# Reading a nanobody interface, one change at a time

Target, a FERM domain-containing protein from a Bacteroidota bacterium: MVTHSKDFEAEVRQGWFSVRRFVKDHHGKRPDLTAVLLLIGLNEVSHASESPSKEEIVDLIHVGTCTSLSIGEHYVLKQKDNQDWPHFELDKPLPSFESMRTQETYLKYYVIQYFKSKHYISDND

Starting binder, a nanobody: QVQLQESGGGLVQAGGSLRLSCAASGSISDVLSMGWYRQAPGKQRELVAHSFVSGRAFYADSVKGRFTISRDNAKNTVYLQMNSLKPEDTAVYYCNAFVGSSNRFFDHYWGQGTQVTVSS

Here is the predicted structure of the unmutated complex.
Amino acid sequence: MVTHSKDFEAEVRQGWFSVRRFVKDHHGKRPDLTAVLLLIGLNEVSHASESPSKEEIVDLIHVGTCTSLSIGEHYVLKQKDNQDWPHFELDKPLPSFESMRTQETYLKYYVIQYFKSKHYISDND
Amino acid sequence: QVQLQESGGGLVQAGGSLRLSCAASGSISDVLSMGWYRQAPGKQRELVAHSFVSGRAFYADSVKGRFTISRDNAKNTVYLQMNSLKPEDTAVYYCNAFVGSSNRFFDHYWGQGTQVTVSS
């Protein structure tokens, strides 16, 4: 059962603030985690519709989640389909978490790593 | 918690067909995708087919054109229609559901598996 150290939680809080600031500066409002996952999904699908359907929004959030967790090797991109949508295979098992909060902090960590990997935010904050 | 129950496995001759079903129950509102993995004796588990909520689907190269995944979102059930079966398709087939978002747990839930055996 995974718990997070105070240092890890502080690192995630600081990085998450930087992610939210970046998104506010570029998209005009401060996002929650679901909105950030959607933005990652939109970034990874080369020609997503300007007006995605309700189901397509769920798919994009899923893509954003798997893309972020693939940095931790939890997923491997198998192939993009004929519409350029990525599909993922589960690889490294996801940890067991003490609570929804500890799981959310874990996901935020990989969202932060995604933003660092894209040079949207600094590696040193 | 999500519970997954597979059915439809069995013994079939090469060239035959089977239809697997996987019904999800429990906290199903957070299911983002469902799919099928398989594991043959002595081999690593591999993804066979995967379906997004929208119905977009992925197939492993070894099953393209022979297998079709479908979803009935009203019943929270995913199906795998397996046609033109080959002895190489012999494996335990596992249903998998991925759940998660910023407000939910992200994890995979697995069924107990259903045996598919294809005789030559």
């Amino acid at each position: 059962m995974v718990t997070h150290s105070k240092d890890f939680e502080a690192e995630v809080r600081q990085g998450w603030f930087s992610v939210r600031r970046f998104v506010k500066d570029h998209h005009g409002k401060r996002p929650d985690l679901t909105a950030v996952l959607l933005l990652i999904g939109l970034n990874e699908v080369s020609h997503a519709s300007e007006s995605p359907s309700k189901e397509e929004i769920v798919d994009l959030i899923h893509v954003g989640t798997c893309t972020s967790l693939s940095i931790g090797e939890h997923y491997v991109l198998k192939q993009k389909d004929n519409q350029d949508w990525p599909h993922f295979e589960l690889d490294k098992p996801l940890p067991s978490f003490e609570s929804m909060r500890t799981q959310e902090t874990y996901l935020k960590y990989y969202v932060i790593q995604y933003f660092k990997s894209k040079h949207y935010i600094s590696d040193n904050d | 918690q999500v519970q997954l129950q597979e059915s439809g496995g069995g013994l079939v001759q090469a060239g035959g067909s089977l239809r697997l079903s996987c019904a999800a129950s429990g906290s199903i509102s957070d299911v983002l995708s469902m799919g099928w993995y398989r594991q043959a004796p002595g081999k690593q588990r591999e993804l066979v087919a995967h379906s997004f909520v929208s119905g977009r689907a992925f197939y492993a190269d070894s099953v393209k054109g022979r297998f079709t995944i479908s979803r009935d979102n009203a019943k929270n059930t995913v199906y795998l229609q397996m046609n033109s079966l080959k002895p190489e398709d012999t494996a335990v087939y596992y249903c998998n559901a991925f759940v998660g978002s910023s407000n939910r747990f992200f994890d995979h839930y697995w069924g107990q598996g259903t045996q598919v055996t294809v005789s030559s």

Residues are numbered sequentially along each chain shown, not by an antibody numbering scheme. Everything here is computed: the structures are models, and the verdicts on binding are a model's predictions, not laboratory measurements.

## The site

The starting nanobody sits across a mixed surface. One helix of the target offers H62 and T65, with the acidic residues E55 and D59 close to the binder's CDR2. A strand supplies F88, E89 and L90, and W85 and H87 lie beside it. Further along, L69, L94, F97 and L107 form a greasy patch, with M100 and Q103 nearby.

The binder meets this surface with all three CDRs and some framework. In CDR1, L32 packs on H62. In CDR2, F52 reaches D59, H62, V63, W85 and H87, while S54 hydrogen-bonds to D59. In CDR3, F98 packs on H62, T65 and Y75, and F106 fills the greasy patch. Framework residues Y37, L47 and W110 lie along E89 and L90.

Each candidate below is compared with the baseline, the best design so far.

## R to L at position 56

According to the prediction, the candidate with R to L at position 56 binds the target worse than the baseline, which stays as it is. In CDR2, R56 packs on the target's W85. L56 keeps that contact and adds Q83, so packing does not explain the loss. Losing a positive charge near acidic D59 and E56 may matter.

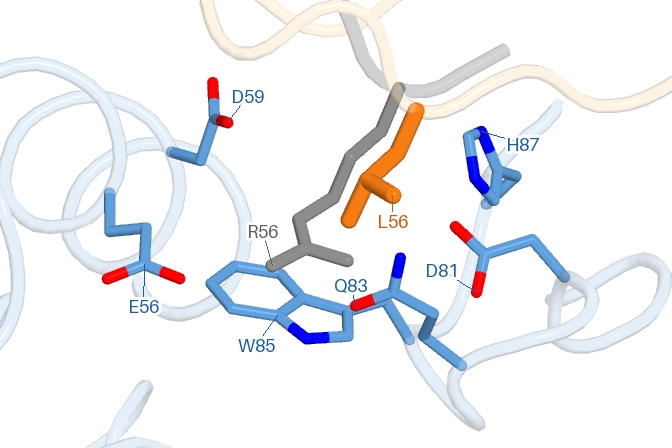
R56L in close-up, with the old side chain gray, the new one orange and target residues including E56, D59, Q83 and W85 blue. Only one of the repeated predictions is pictured each time, with dashes for its possible hydrogen bonds; a bond that most other predictions lack is treated as absent in the text.

## R to M at position 56

Once R to M is made at the same position, binding is expected to fall far below the baseline, which is kept. R56 packs on W85, but the model places M56 without confidence, so there is no new contact to interpret. M, like L, removes the positive charge; why it fares worse than L is unclear.

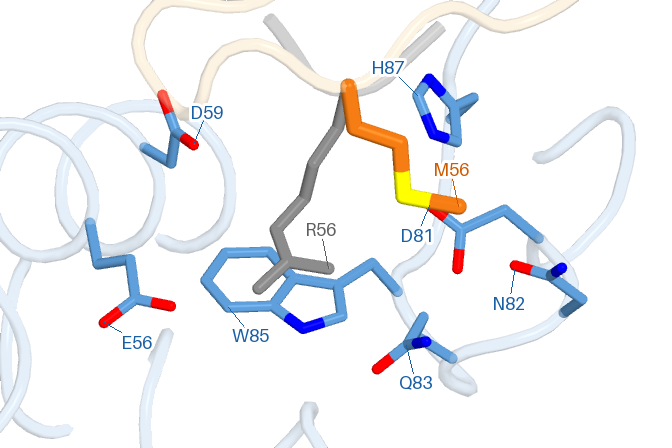
R56M laid onto the earlier design's pose, near the target's E56, D59, W85 and H87.

## L to F at position 32

The interaction between the target and the candidate with L to F at position 32 benefits, by the model's prediction, and this design becomes the baseline. In CDR1, L32 packs only on H62; F32 packs on V58, I61 and H62. The larger aromatic ring probably covers more of this helix. S33 loses its hydrogen bond to H62, while F98 gains packing on C66.

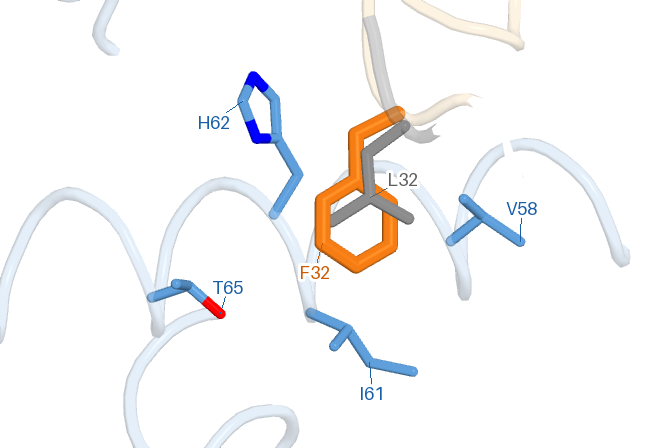
L32F in close-up, with the target's V58, I61, H62 and T65.

## D to M at position 107

Note: D to M at position 107 is expected to weaken the complex with the target, so the baseline stands. This CDR3 residue only grazes the target's Q103, before and after. The listed losses are elsewhere: F52 leaves V63, F98 leaves C66, and R56 loses a salt bridge with E56. The local contacts do not explain the result.

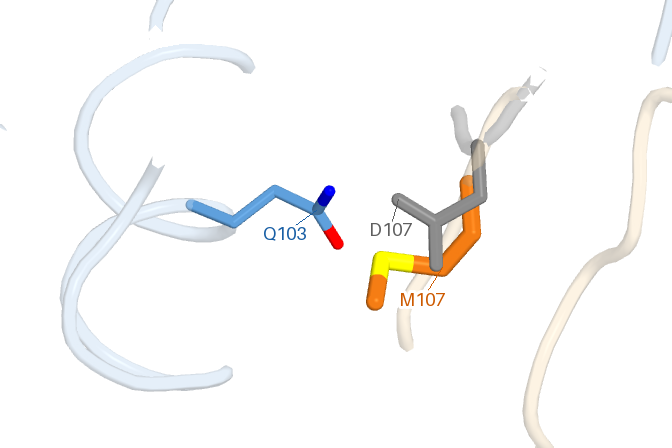
D107M in close-up, beside the target's Q103.

## F to V at position 98

According to the prediction, the candidate with F to V at position 98 binds far worse than the baseline, which is retained. In CDR3, F98 packs on H62, C66 and Y75; V98 merely brushes H62. V is probably too small to fill the space. The whole pose also shifts, costing Y37 and L47 their hydrogen bonds to L90 and E89.

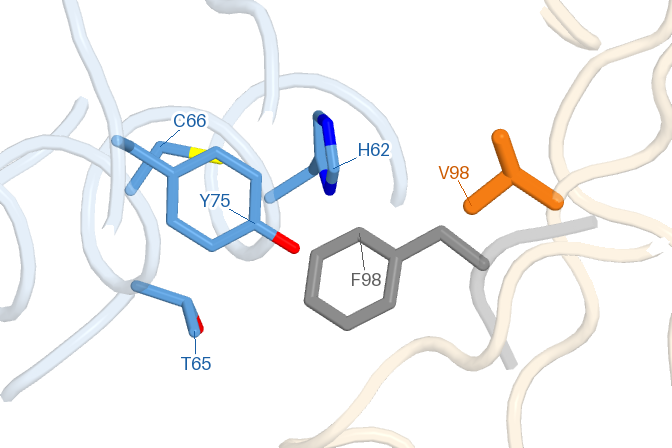
F98V in close-up, with the target's H62, T65, C66 and Y75.

## F to H at position 52

Once F to H at position 52 is considered, binding is expected to decrease sharply, and the baseline does not change. F52 spans D59, H62, V63, W85 and H87, whereas H52 packs on D59 alone. The smaller, more polar ring seems a poor replacement for broad nonpolar cover. The salt bridge between R56 and E56 is lost too.

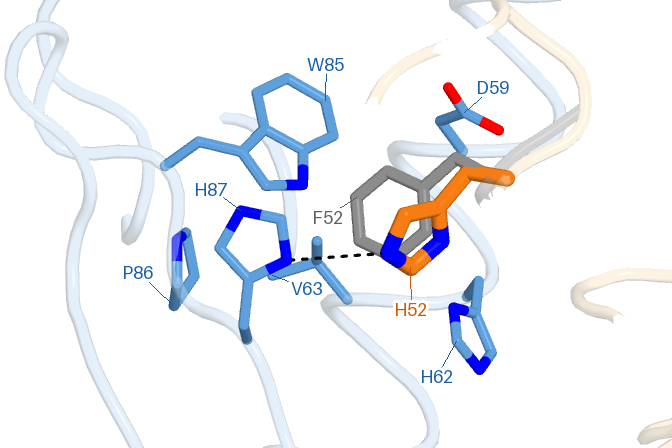
F52H in close-up, with the target's D59, H62, V63, W85, P86 and H87.

## A to I at position 57

The interaction between the target and the candidate with A to I at position 57 suffers badly in the prediction; the baseline remains. A57 lightly touches H87, and I57 has no steady contact of its own. Around it, F32 loses I61, H50 loses its packing on H87, and F52 loses V63. The added bulk may disturb its neighbors.

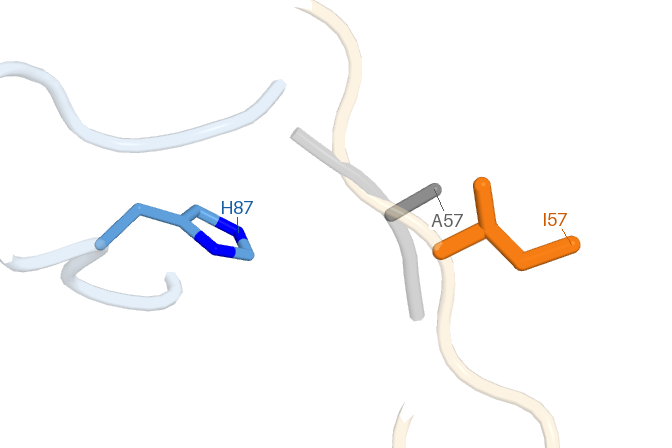
A57I in close-up, beside the target's H87.

## F to S at position 58

Note: F to S at position 58 is expected to weaken the complex, and the baseline carries on. F58 packs on K78, Q79 and H87, while S58 keeps only H87. A small polar side chain probably cannot replace the ring's cover. New polar contacts, S33 to H62 and R56 to D59, do not make up the difference in the prediction.

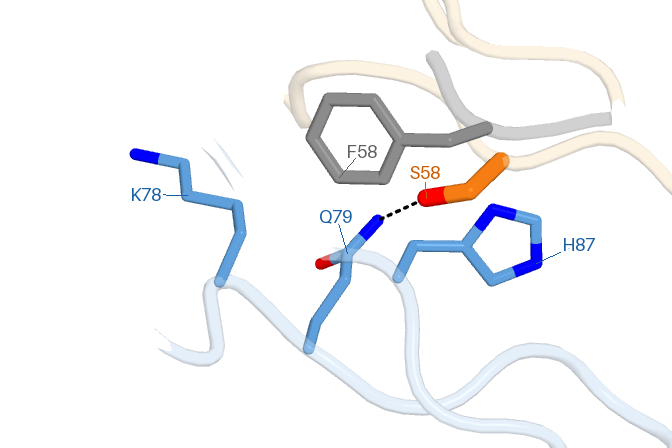
F58S in close-up, with the target's K78, Q79 and H87.

## F to V at position 98 with F to I at position 106

According to the prediction, the candidate with both changes binds far worse than the baseline, which stays in place. V98 again only brushes H62. F106 packs on L69, L94, F97, Q103, Y106 and L107 of the target; I106 touches T65 and Y75 instead, and the pose shifts. Since F to V at position 98 is damaging alone, this pair says little about I106.

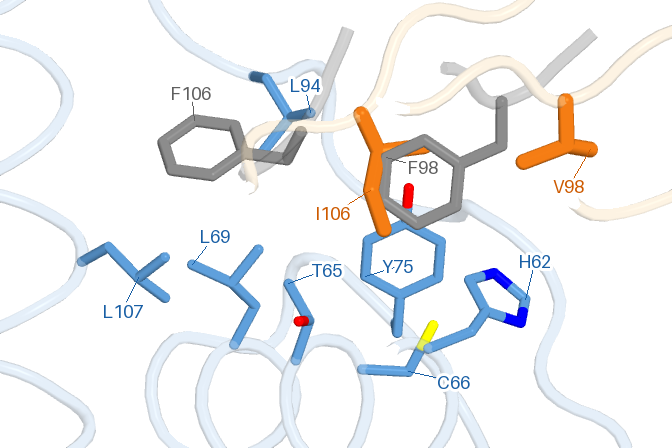
F98V and F106I in close-up, with target residues including H62, C66, L69, Y75, L94 and L107.

## F to Y at position 52 with F to E at position 105

Once these two changes are made together, predicted binding stays about level with the baseline, which is kept. Y52 holds H62 and H87, and adds a hydrogen bond to H87, but loses D59, V63 and W85. E105 trades packing on L33, L37 and L107 for M100. Gains and losses may balance, but the two effects cannot be separated.

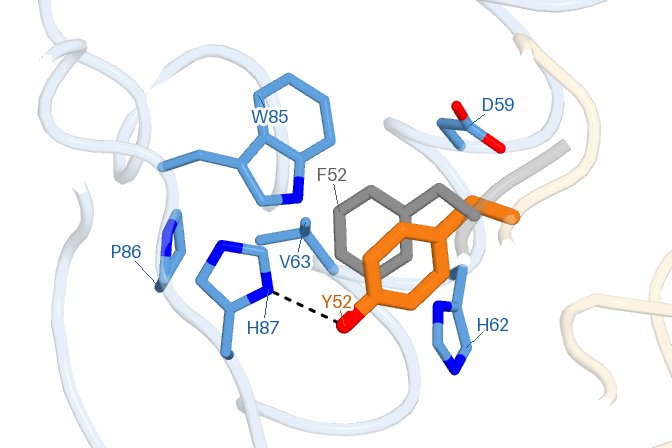
F52Y in close-up, with the target's D59, H62, V63, W85, P86 and H87.

## F to Q at position 58 with R to W at position 104

The interaction between the target and this doubly changed candidate suffers heavily, according to the model, and the baseline holds. F58 packs on K78, Q79 and H87, and R104 packs on M100. Neither Q58 nor W104 is placed confidently, so the contacts cannot show which change does more harm.

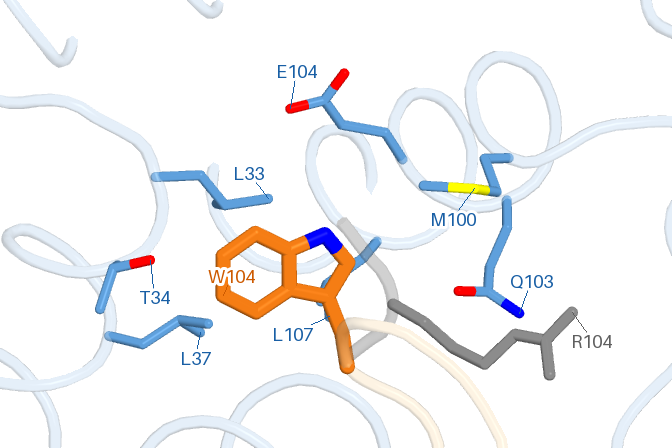
R104W in close-up, with target residues including L33, L37, M100, Q103 and L107.

## F to K at position 98

Note: F to K at position 98 is expected to weaken the complex greatly, leaving the baseline as before. K98 packs on H62 and hydrogen-bonds to both H62 and the backbone of F88, but it gives up C66 and Y75. A flexible, charged chain likely suits this spot less well than an aromatic ring. The pose shifts, and L47 loses its backbone hydrogen bond to E89.

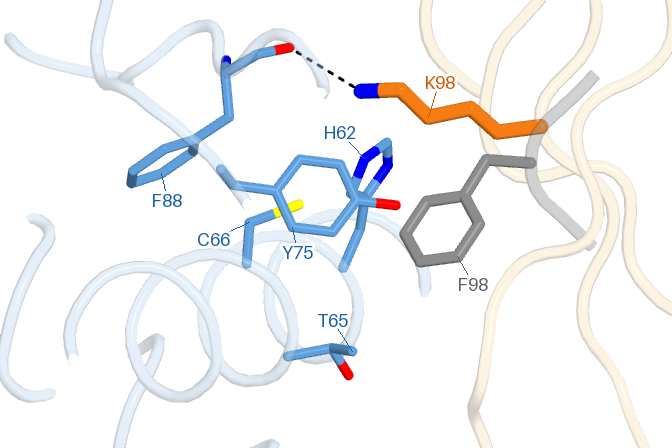
F98K in close-up, with the target's H62, T65, C66, Y75 and F88.

## F to M at position 105

According to the prediction, the candidate with F to M at position 105 binds about as well as the baseline, which is not replaced. F105 packs on L33, L37 and L107. M105 moves to M100, Q103 and E104, with a backbone hydrogen bond to Q103. Another nonpolar side chain appears to find usable contacts here, while R56 loses its salt bridge with E56.

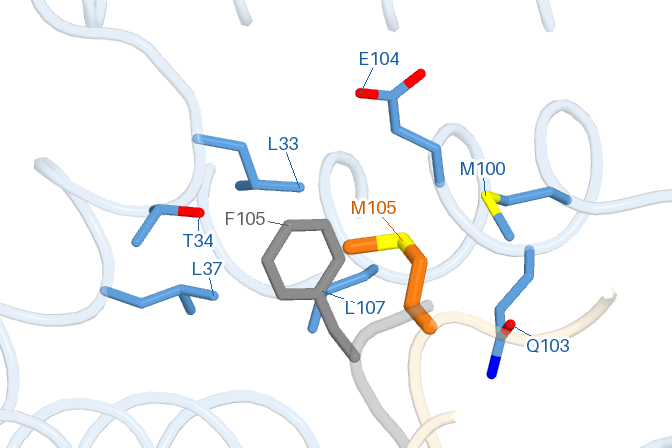
F105M in close-up, with target residues including L33, L37, M100, Q103 and E104.

## F to L at positions 105 and 106

Once both phenylalanines become leucine, binding is expected to decrease, so the baseline persists. L105 packs on Q103 alone. L106 only grazes Q103, where F106 had covered the greasy patch around L69, L94 and L107. That lost cover is a likely cause, though the pair does not isolate it.

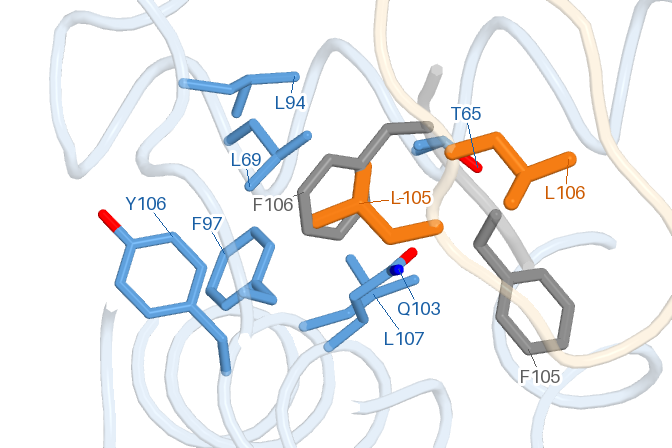
F105L and F106L in close-up, with target residues including L69, L94, F97, Q103 and L107.

## S to Q at position 54 with F to Y at position 106

The interaction between the target and this pair of changes suffers severely in the prediction, and the baseline is unchanged. Q54 still packs on E55 and keeps its backbone hydrogen bond to D59, but its side chain now bonds to the target's S53 instead of D59. Y106 leaves the greasy patch and barely meets T34 and I61. Its added polarity may be unwelcome there, but the blame cannot be assigned.

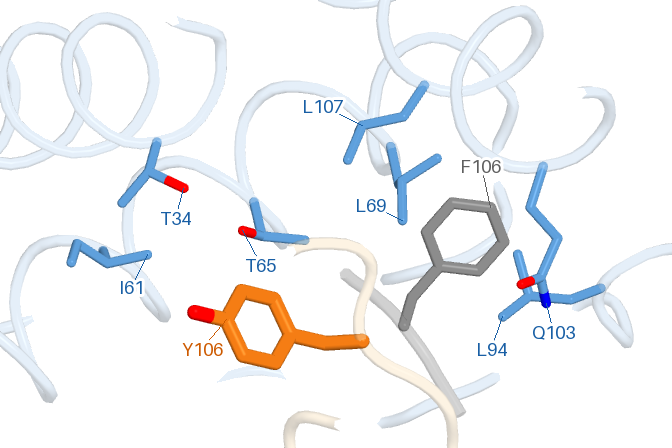
F106Y in close-up, with target residues including T34, I61, L69, L94 and L107.

## F to L at position 52

Note: F to L at position 52 is expected to strengthen the complex, and this design becomes the baseline. L52 gives up H62 and V63 but keeps D59, W85 and H87. A compact nonpolar side chain evidently suffices in the model, though fewer contacts do not explain why it does better. Nearby in CDR3, F105 gains M100 and loses L107.

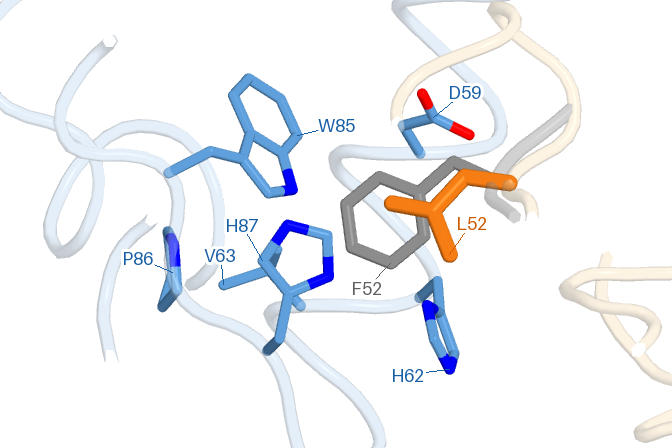
F52L in close-up, with the target's D59, H62, V63, W85, P86 and H87.

## N to R at position 103 with R to G at position 104

According to the prediction, the candidate with both changes binds no differently from the baseline, which stays. N103 and R104 graze M100 and Q103 respectively. R103 brushes T34 and E104, while G104 brushes L33, Q103 and L107. With so little contact at stake, a flat result is unsurprising.

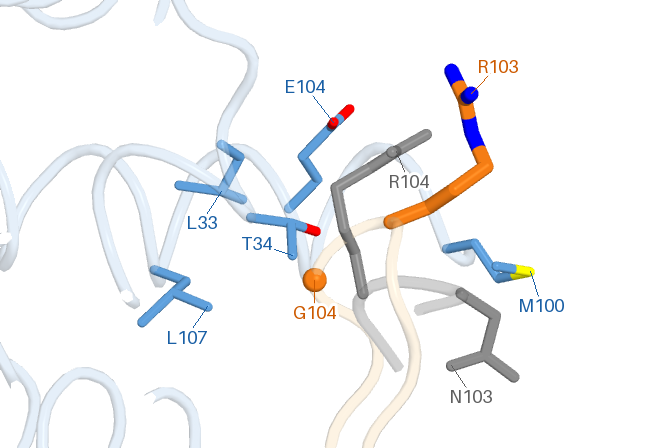
N103R and R104G in close-up, with the target's L33, T34, M100, E104 and L107.

## V to A at position 53 with F to L at position 105

Once these two changes are combined, binding is expected to increase relative to the baseline, and the new design replaces it. A53 keeps V53's packing on E55 and V58 and its backbone hydrogen bond to D59. L105 keeps M100 and Q103, adds E104, and gains a backbone hydrogen bond to Q103. The new contacts at L105 may help, but the pair leaves the credit shared.

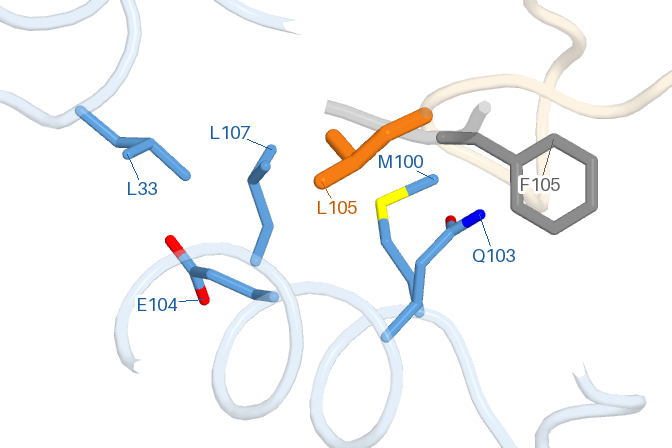
F105L in close-up, with the target's L33, M100, Q103, E104 and L107.

## The best design

The last candidate is the best overall, and is predicted to bind far better than the starting nanobody. It carries four changes: L to F at position 32, F to L at 52, V to A at 53 and F to L at 105.

Final binder: QVQLQESGGGLVQAGGSLRLSCAASGSISDVFSMGWYRQAPGKQRELVAHSLASGRAFYADSVKGRFTISRDNAKNTVYLQMNSLKPEDTAVYYCNAFVGSSNRLFDHYWGQGTQVTVSS

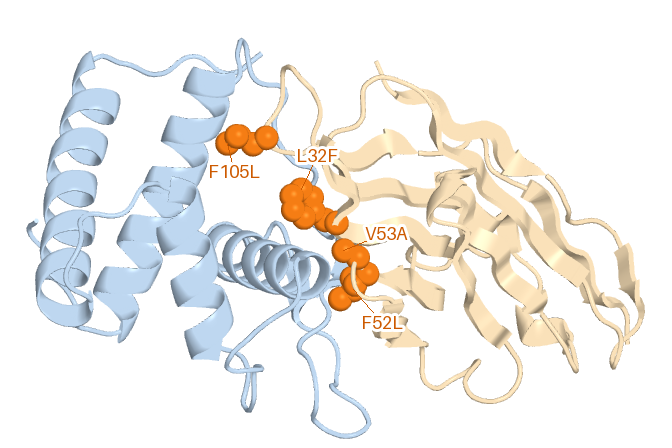
The whole final complex, with the target pale blue, the binder pale orange and the side chains that differ from the start shown as orange spheres.

## What this target wants from a binder

The predictions favor a nonpolar core with polar contacts around it. Position 98 gives the clearest lesson: keep F against H62, since both V and K are predicted to be far worse. Position 32 also favors an aromatic ring, with F preferred over L beside V58 and H62.

Position 52 favors a nonpolar side chain that keeps hold of H87. L does best, H does badly, and Y is tolerated in a pair. Position 58 favors F against K78 and H87; S is worse, and Q fails only in company with another change. Position 106 probably wants F in the patch formed by L69, L94 and L107, but every replacement there was paired, so this stays tentative.

Position 105 is more forgiving. M is neutral alone, E is neutral in a pair, and L appears in both a weaker and a stronger pair, so its neighbors seem to matter. Positions 103 and 104 tolerate R and G together, though W at 104 belongs to a failed pair.

Near the acidic residues, the predictions favor keeping R at position 56, where the final model forms a salt bridge with D59. S54 hydrogen-bonds to D59 as well, but its value is not isolated. A small side chain at position 57 looks safer than I, and D at 107 safer than M, for reasons the contacts leave open. Y37, L47, H50, H108 and W110 also line the final interface, but none was varied, so their importance is untested.

What to avoid, then, is shrinking or charging position 98, trading cover at 52 or 58 for small or polar groups, and removing the charge at 56.